Designing a nanobody against peptidyl-tRNA hydrolase

The target is peptidyl-tRNA hydrolase from Halobacteriales, an enzyme that frees tRNA from unfinished peptides.

Target sequence: MKQAIVARSDIGMGEGKLAAQVAHASLMAYEDADRQATSEWKGQGQKKVVLAAAGEDALFRLADDAERKGLPNAIVRDAGHTQLDPGTVTALAVGPAADDRIDAVTGDLSLY

Starting nanobody sequence: EVQLVESGGGLVQAGGSLRLSCVASGITVDTSLLAWYRQPPGNERDWVATIYNRRILYADSVKGRFTVSRDNAKNTLYLQMNSLEPEDTATYYCWDYFNKIWGQGTLVTVSS

Predicted complex (target, then binder):
Amino acid sequence: MKQAIVARSDIGMGEGKLAAQVAHASLMAYEDADRQATSEWKGQGQKKVVLAAAGEDALFRLADDAERKGLPNAIVRDAGHTQLDPGTVTALAVGPAADDRIDAVTGDLSLY
Amino acid sequence: EVQLVESGGGLVQAGGSLRLSCVASGITVDTSLLAWYRQPPGNERDWVATIYNRRILYADSVKGRFTVSRDNAKNTLYLQMNSLEPEDTATYYCWDYFNKIWGQGTLVTVSS
Repeated sequence: MKQAIVARSDIGMGEGKLAAQVAHASLMAYEDADRQATSEWKGQGQKKVVLAAAGEDALFRLADDAERKGLPNAIVRDAGHTQLDPGTVTALAVGPAADDRIDAVTGDLSLY
Repeated sequence: EVQLVESGGGLVQAGGSLRLSCVASGITVDTSLLAWYRQPPGNERDWVATIYNRRILYADSVKGRFTVSRDNAKNTLYLQMNSLEPEDTATYYCWDYFNKIWGQGTLVTVSS
């Protein structure tokens, strides 16, 4: 099992901001998942991969695909405490779920 | 509590037009990540369009025929559907990505 976190690579997030947005996305997608899936994932070590995508449009398409496949997912937006515009969509998390189900949505993306 | 209520569905002949409404409560349509989906009889839900900030994305099958808009004063999301085809026959839903809330849907039937 794994969770894939897709972070915007086109908006110049600093390392600390990226880390915070990835952490928010992971937690929000965890809250979207059922208890059986989250318990299994935690028992296996909570595997996460951080992937890159450019543009909000890419994240919306991936979120739509995850939702259509019945996968836990969450979109994260910036609260406006940085150089980014308030409400900027920064990341999407998908899962936790079986690796092949996650790969069906995010398998073509590169590591961040 | 967040609630979305669709209306404006009905029977229309091919080539006709129809405008759907999605009235929201518990959220502000201006700052929400909202979408239109549709479910043809006996089929899975299909993505139609998404609106966030000033960005609107359309599925290829509806691009150029459908237009999304919103009225912040009425807290309402609209779907203007032109040049309707029998393949557009479906129950249309609005969706809030952040709260994970579906409306109850409104039926559109396009007769040939």

The site on the target spans a helix bearing F60 and the acidic E56, D57, D64 and E67, a strand carrying N73, I75 and R77, and a loop with G87 and V89. Numbering is sequential along each chain and follows no antibody scheme. All structures and effects on binding are computed, and none has been checked by experiment. Each variant is made from, and compared with, the baseline: the best design so far.

What does Y52P do in the binder's CDR2, where tyrosine touches target F60, G87 and V89 and hydrogen-bonds to the G87 backbone?

Prediction: It is expected to reduce affinity, and no reliable bound structure emerges. Proline cannot donate that hydrogen bond and may also distort the loop.

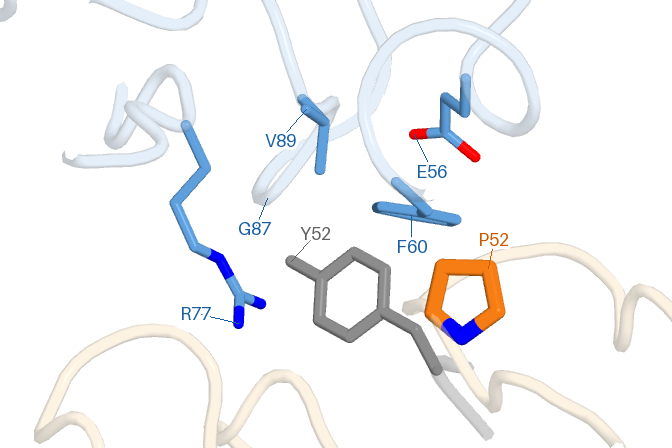
Y52P near target F60, R77, G87 and V89, with the old side chain gray, the new one orange and target residues blue. These views use one predicted model apiece and draw its polar contacts as dashes; the text counts only contacts that most of the models share.

What about T31D in CDR1, where threonine hydrogen-bonds through its backbone to target R77?

Prediction: The predicted effect is positive, and this variant becomes the baseline. Aspartate forms a salt bridge with R77. The charge pairing probably outweighs small losses elsewhere, including the contacts of binder Y52 and L57 with target F60.

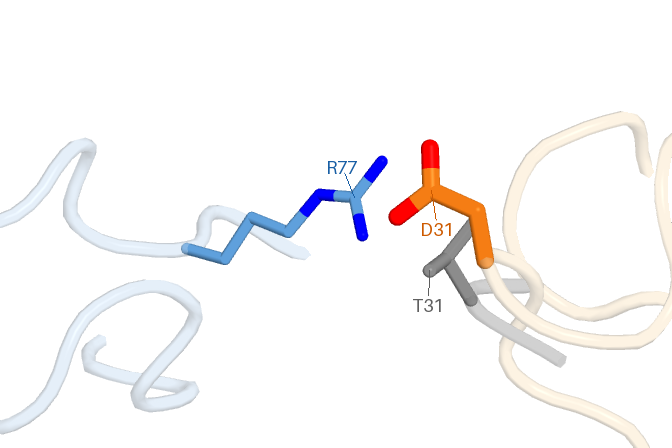
T31D beside target R77.

How does L33P+N53P+R55K fare? Binder L33 rests on target F60, N53 grazes P86 and G87, and R55 forms a salt bridge with E56.

Prediction: Predicted affinity is lower, and the binder's placement is uncertain. Lysine keeps the positive charge, so prolines straining CDR1 and CDR2 are the likelier cause, though no substitution is isolated.

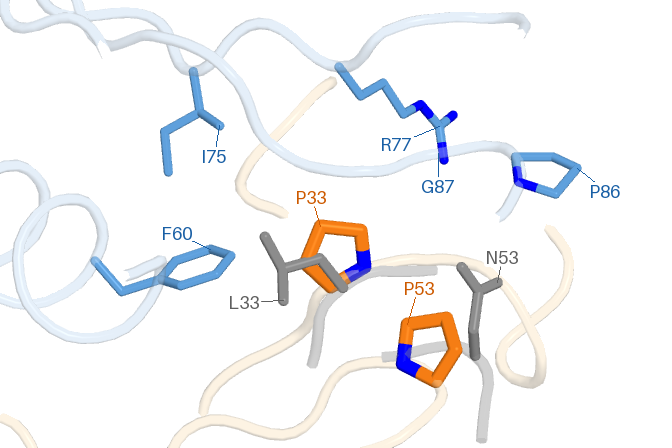
L33P+N53P with target F60, I75, P86 and G87.

What follows from Y52R, given that this tyrosine now hydrogen-bonds to target R77 and the G87 backbone while touching V89?

Prediction: The predicted effect is negative, with no dependable model of the complex. Arginine gives up the aromatic ring and may be repelled by R77.

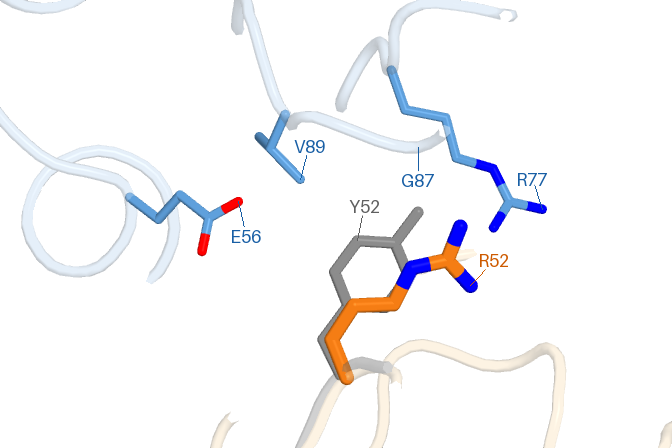
Y52R overlaid on the baseline pose, near target E56, R77, G87 and V89.

What happens with L33F+T50M+Y97R? All three original residues contact target F60, and Y97, in CDR3, also meets I75.

Prediction: The combination is expected to reduce affinity. Binder F33 lies against F60 and I75, M50 touches F60, and R97 contacts A63 and I75 and hydrogen-bonds to N73. Binder Y52 loses its hydrogen bond to target R77, so extra bulk around F60 may disturb neighboring interactions.

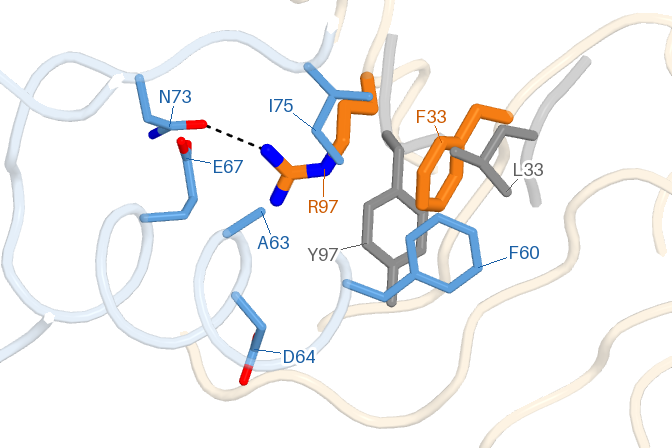
Y97R+L33F among target F60, A63, D64, N73 and I75.

How does Y52N compare with the tyrosine that spans target R77, G87 and V89?

Prediction: Predicted affinity is lower. Asparagine keeps the hydrogen bond to the G87 backbone but loses the packing and the bond to R77, suggesting that the ring's size and reach matter. Binder R45 also ends up near the like-charged target R68.

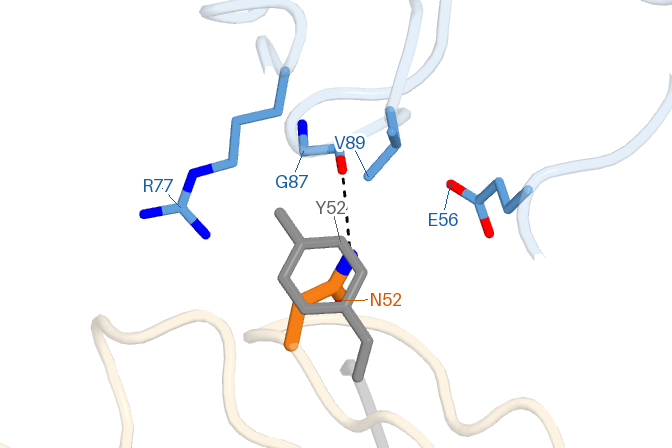
Y52N with target E56, R77, G87 and V89.

What comes of N53V+F98Y, where binder N53 skims target P86 and G87, and F98 in CDR3 lies against I75 and R77?

Prediction: The predicted effect is strongly negative, and the binder finds no convincing position. The added hydroxyl may be poorly accommodated beside I75, or branched valine may strain CDR2.

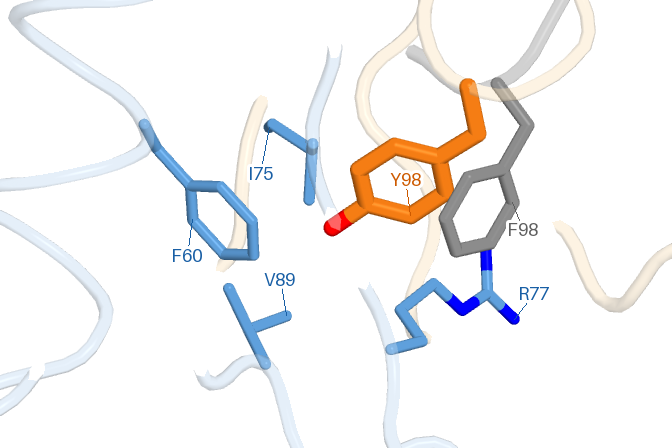
F98Y near target F60, I75, R77 and V89.

What does N53R+R55L+Y97R do? Binder N53 lightly touches target P86 and G87, R55 pairs with E56, and Y97 contacts F60 and I75.

Prediction: It is expected to enhance affinity, and all three substitutions enter the baseline. R53 hydrogen-bonds to the P86 backbone, while L55 lies against E56, D57 and F60. R97 again meets A63, I75 and N73, but now adds a salt bridge to D64, which also gains hydrogen bonds from binder W47 and T50. This polar network and the leucine packing plausibly help, although Y97R also appears in an earlier, unfavorable combination and cannot take sole credit.

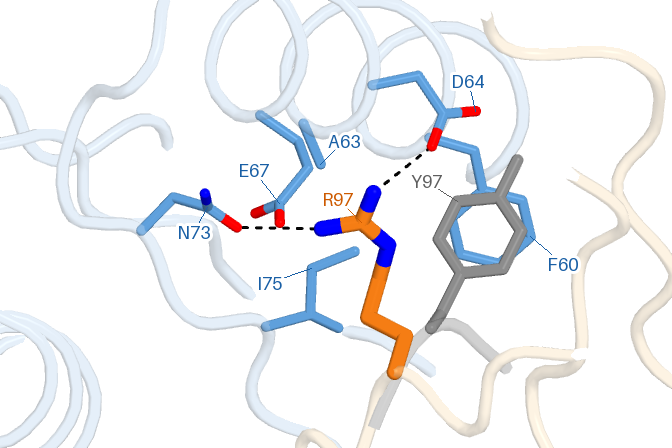
Y97R among target F60, A63, D64, N73 and I75.

What about R53T+F98L, replacing the arginine bonded to the target P86 backbone and the phenylalanine resting on target R77?

Prediction: Predicted affinity is lower. L98 reaches both I75 and R77, but T53 makes no lasting contact. Either the lost loop contact or the missing aromatic ring could be responsible.

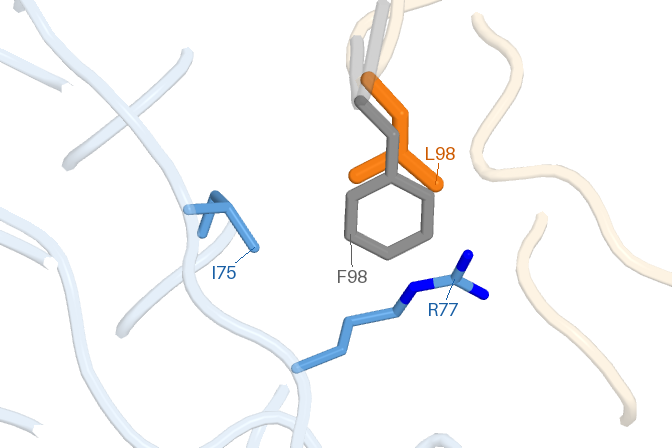
F98L beside target I75 and R77.

How does R53H+W95H fare, when binder R53 engages target P86 and G87, and W95 in CDR3 presses against E67?

Prediction: Predicted affinity is higher, and both histidines are carried forward. H53 only brushes G87 and H95 has no persistent target contact, while binder F98 regains target I75. With contacts mostly lost, they do not readily explain the gain.

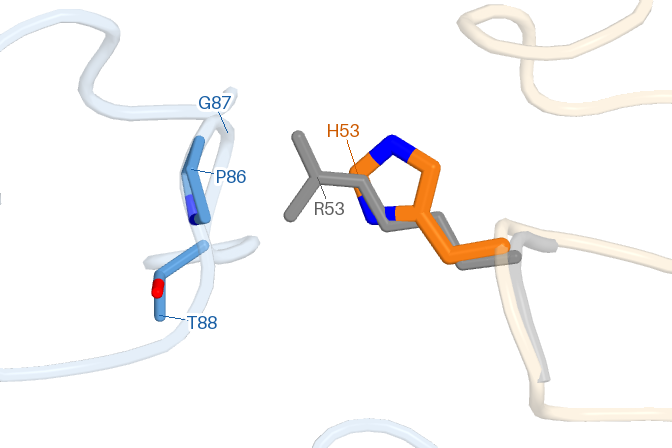
R53H near target P86, G87 and T88.

What is the effect of D31N+L57F+R97L? Binder D31 pairs with target R77, L57 in CDR2 touches D57, F60 and R61, and R97 bonds to A63, D64 and N73.

Prediction: These substitutions are expected to reduce affinity. N31 keeps only its backbone hydrogen bond to R77, F57 misses F60, and L97 scarcely reaches A63 and D64. Losing the salt bridges to R77 and D64 is a likely cause.

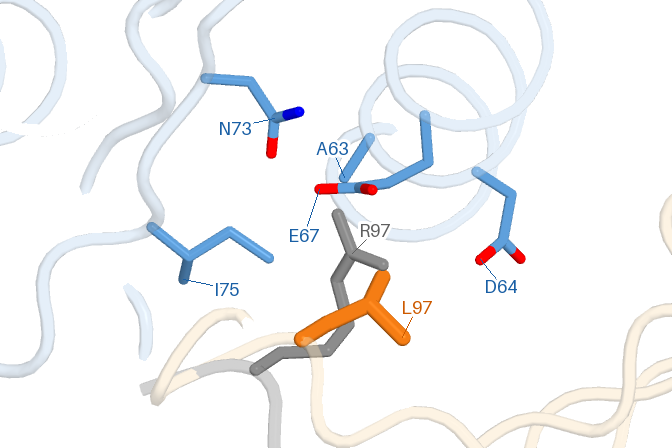
R97L with target A63, D64, E67, N73 and I75.

What happens with T50D+L55E+K100Y? Binder T50 contacts target F60 and D64, L55 touches D57 and F60, and K100 in CDR3 forms salt bridges with D32 and E67 and hydrogen-bonds to N73.

Prediction: Predicted affinity is much lower, and no credible complex emerges. Adding acids beside an acidic helix while removing a well-paired lysine probably turns attraction into repulsion.

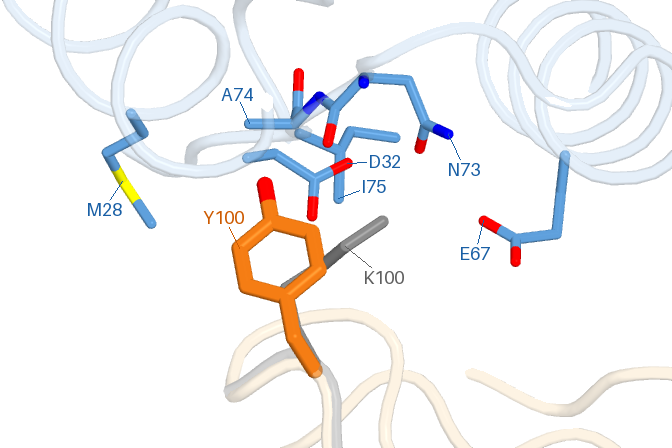
K100Y overlaid on the baseline pose, near target M28, D32, E67 and N73.

What does T50K+R97I+F98S do, given that binder T50 and R97 both bond to target D64, and F98 covers I75 and R77?

Prediction: It is expected to reduce affinity greatly, leaving the bound arrangement unresolved. Isoleucine cannot form a salt bridge, serine offers little packing surface, and lysine may be too long for position 50. Any of these could contribute.

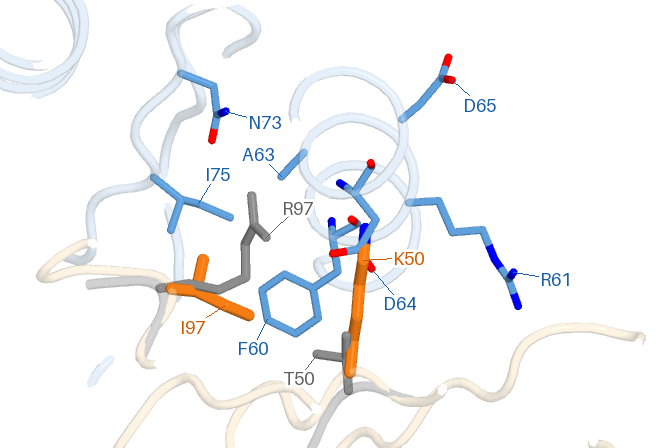
R97I+T50K overlaid on the baseline pose, among target F60, A63, D64 and N73.

What about L33A+H53P+F98K? Binder L33 sits against target F60 and I75, H53 grazes G87, and F98 contacts I75 and R77.

Prediction: The predicted effect is strongly negative, and the binder cannot be placed reliably. The changes probably strip hydrophobic cover from I75 and bring a positive charge near R77, while proline may constrain CDR2.

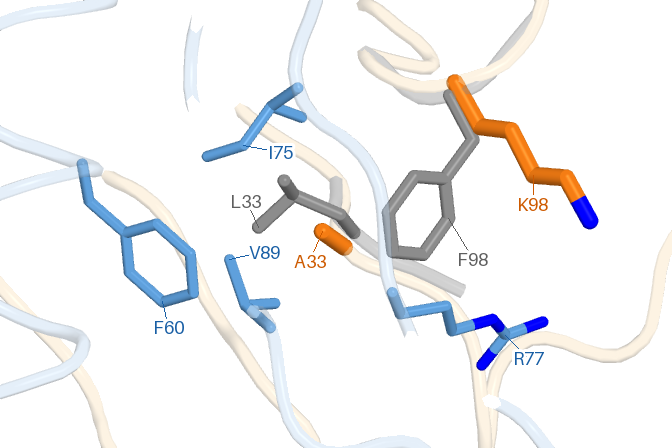
F98K+L33A overlaid on the baseline pose, with target F60, I75 and R77.

How does S32T+H53R compare, where binder S32 in CDR1 has no stable target contact and H53 just reaches target G87?

Prediction: The predicted effect is negative. T32 stays out of contact and R53 recovers its hydrogen bond to the P86 backbone, but binder R97 loses its hydrogen bonds to target A63 and N73. Engaging the loop may come at a cost elsewhere.

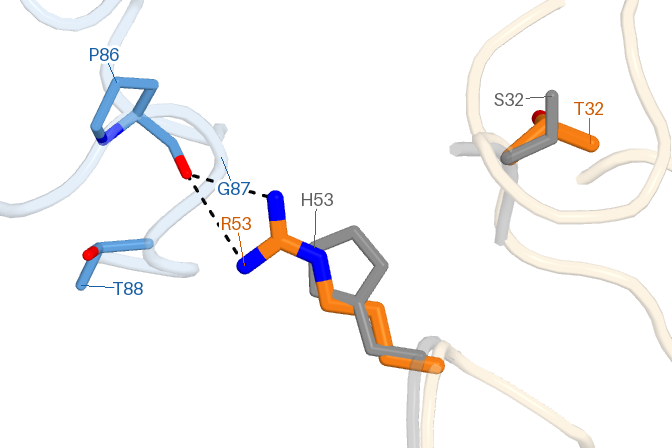
H53R+S32T with target P86, G87 and T88.

What comes of S32T+L33A, which changes that same serine and the leucine lying on target F60 and I75?

Prediction: Predicted affinity is essentially unchanged, so the baseline stays. T32 brushes target R77, and A33 keeps F60 but loses I75. Leucine's bulk seems dispensable here, unless threonine compensates for it.

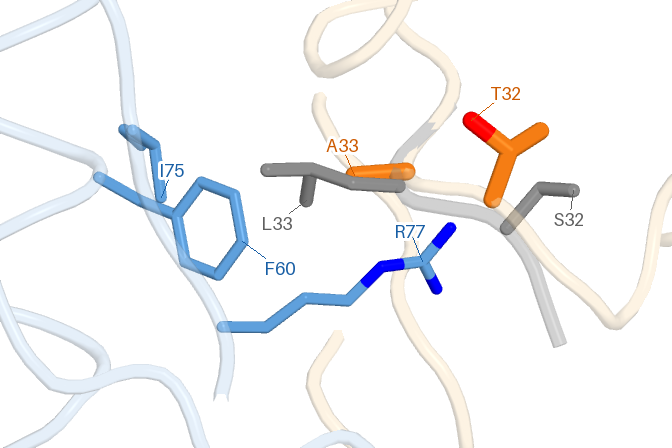
L33A+S32T near target F60, I75 and R77.

What follows from D31S+L55M+F98Y? Binder D31 pairs with target R77, L55 meets D57 and F60, and F98 rests on I75 and R77.

Prediction: Predicted affinity is far lower, with no trustworthy bound structure. Serine gives up the charge that pairs with R77. Both variants containing F98Y fare very poorly, which casts suspicion on the hydroxyl without isolating it.

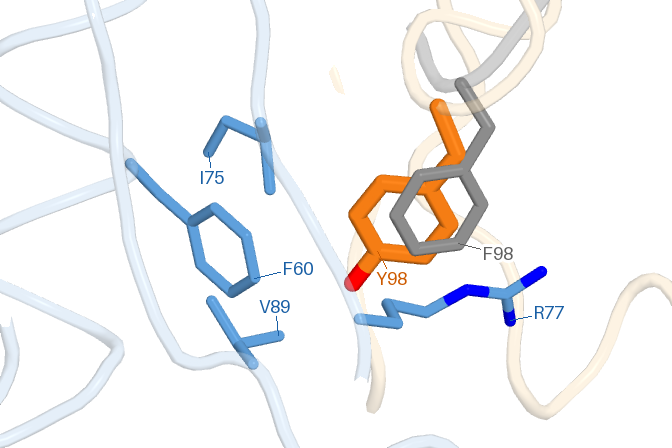
F98Y among target F60, I75, R77 and V89.

What does H95W do, returning tryptophan to a position where histidine makes no sustained target contact?

Prediction: It is expected to reduce affinity, even though W95 again touches target E67. This single substitution shows that histidine is favored here. A bulky ring may hinder the hydration of E67 or crowd CDR3, but the contacts do not settle why.

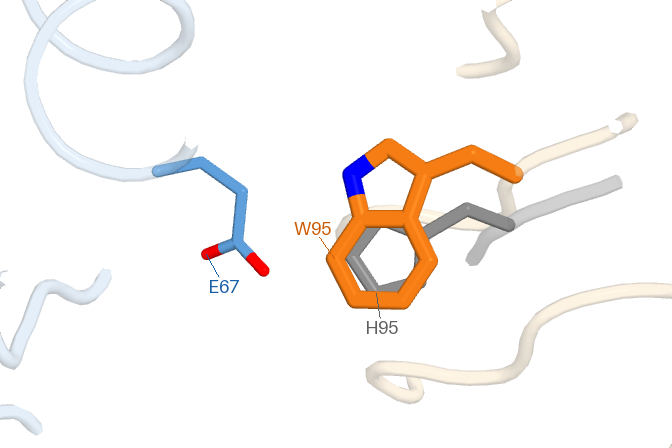
H95W beside target E67.

How does Y52V+F98M fare? Binder Y52 touches target E56, F60 and V89 and hydrogen-bonds to R77 and G87, while F98 lies on I75 and R77.

Prediction: The predicted effect is strongly negative. M98 keeps both partners, but V52 retains only F60 and the binder shifts. Its D31 loses the salt bridge to target R77, and framework Y37 and W47 lose hydrogen bonds to target D64. This fits an anchoring role for Y52, though F98M may contribute.

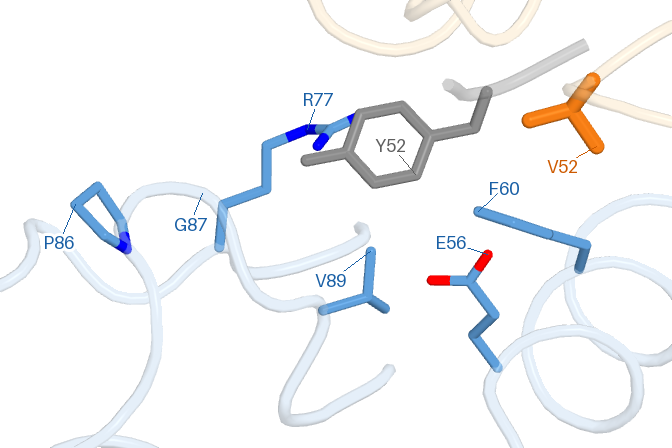
Y52V with target E56, F60, R77, G87 and V89.

The best design overall carries T31D+N53H+R55L+W95H+Y97R. Its predicted affinity is much higher than that of the starting nanobody, and its interface is modeled with moderate confidence.

Final sequence: EVQLVESGGGLVQAGGSLRLSCVASGITVDDSLLAWYRQPPGNERDWVATIYHRLILYADSVKGRFTVSRDNAKNTLYLQMNSLEPEDTATYYCHDRFNKIWGQGTLVTVSS

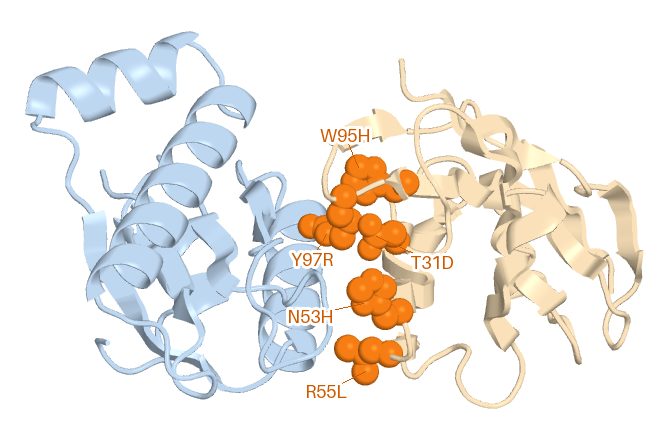
The final complex, with the target pale blue, the binder pale orange and side chains that differ from the start as orange spheres.

What does this target want from a binder?

The predictions favor matching charges locally: an acid at binder position 31 for target R77, arginine at 97 for D64, and lysine at 100 for D32 and E67. Of these, only the acid is tested alone. Binder Y37, W47 and T50 add hydrogen bonds around target D64.

They also favor tyrosine at binder position 52, where it combines packing with hydrogen bonds to target R77 and G87, and phenylalanine at 98 over I75 and R77, although F98 is only ever changed alongside other residues. Leucines at 55 and 57 cover target F60, and position 33 appears to accept leucine or alanine. Histidines at 53 and 95 do well with little or no contact, so touching more of the target is not always a gain.

The predictions argue against replacing binder Y52 or F98, restoring tryptophan at 95, putting prolines into CDR1 or CDR2, removing the charges at 31, 97 and 100, or pointing acidic side chains at the target's acidic helix.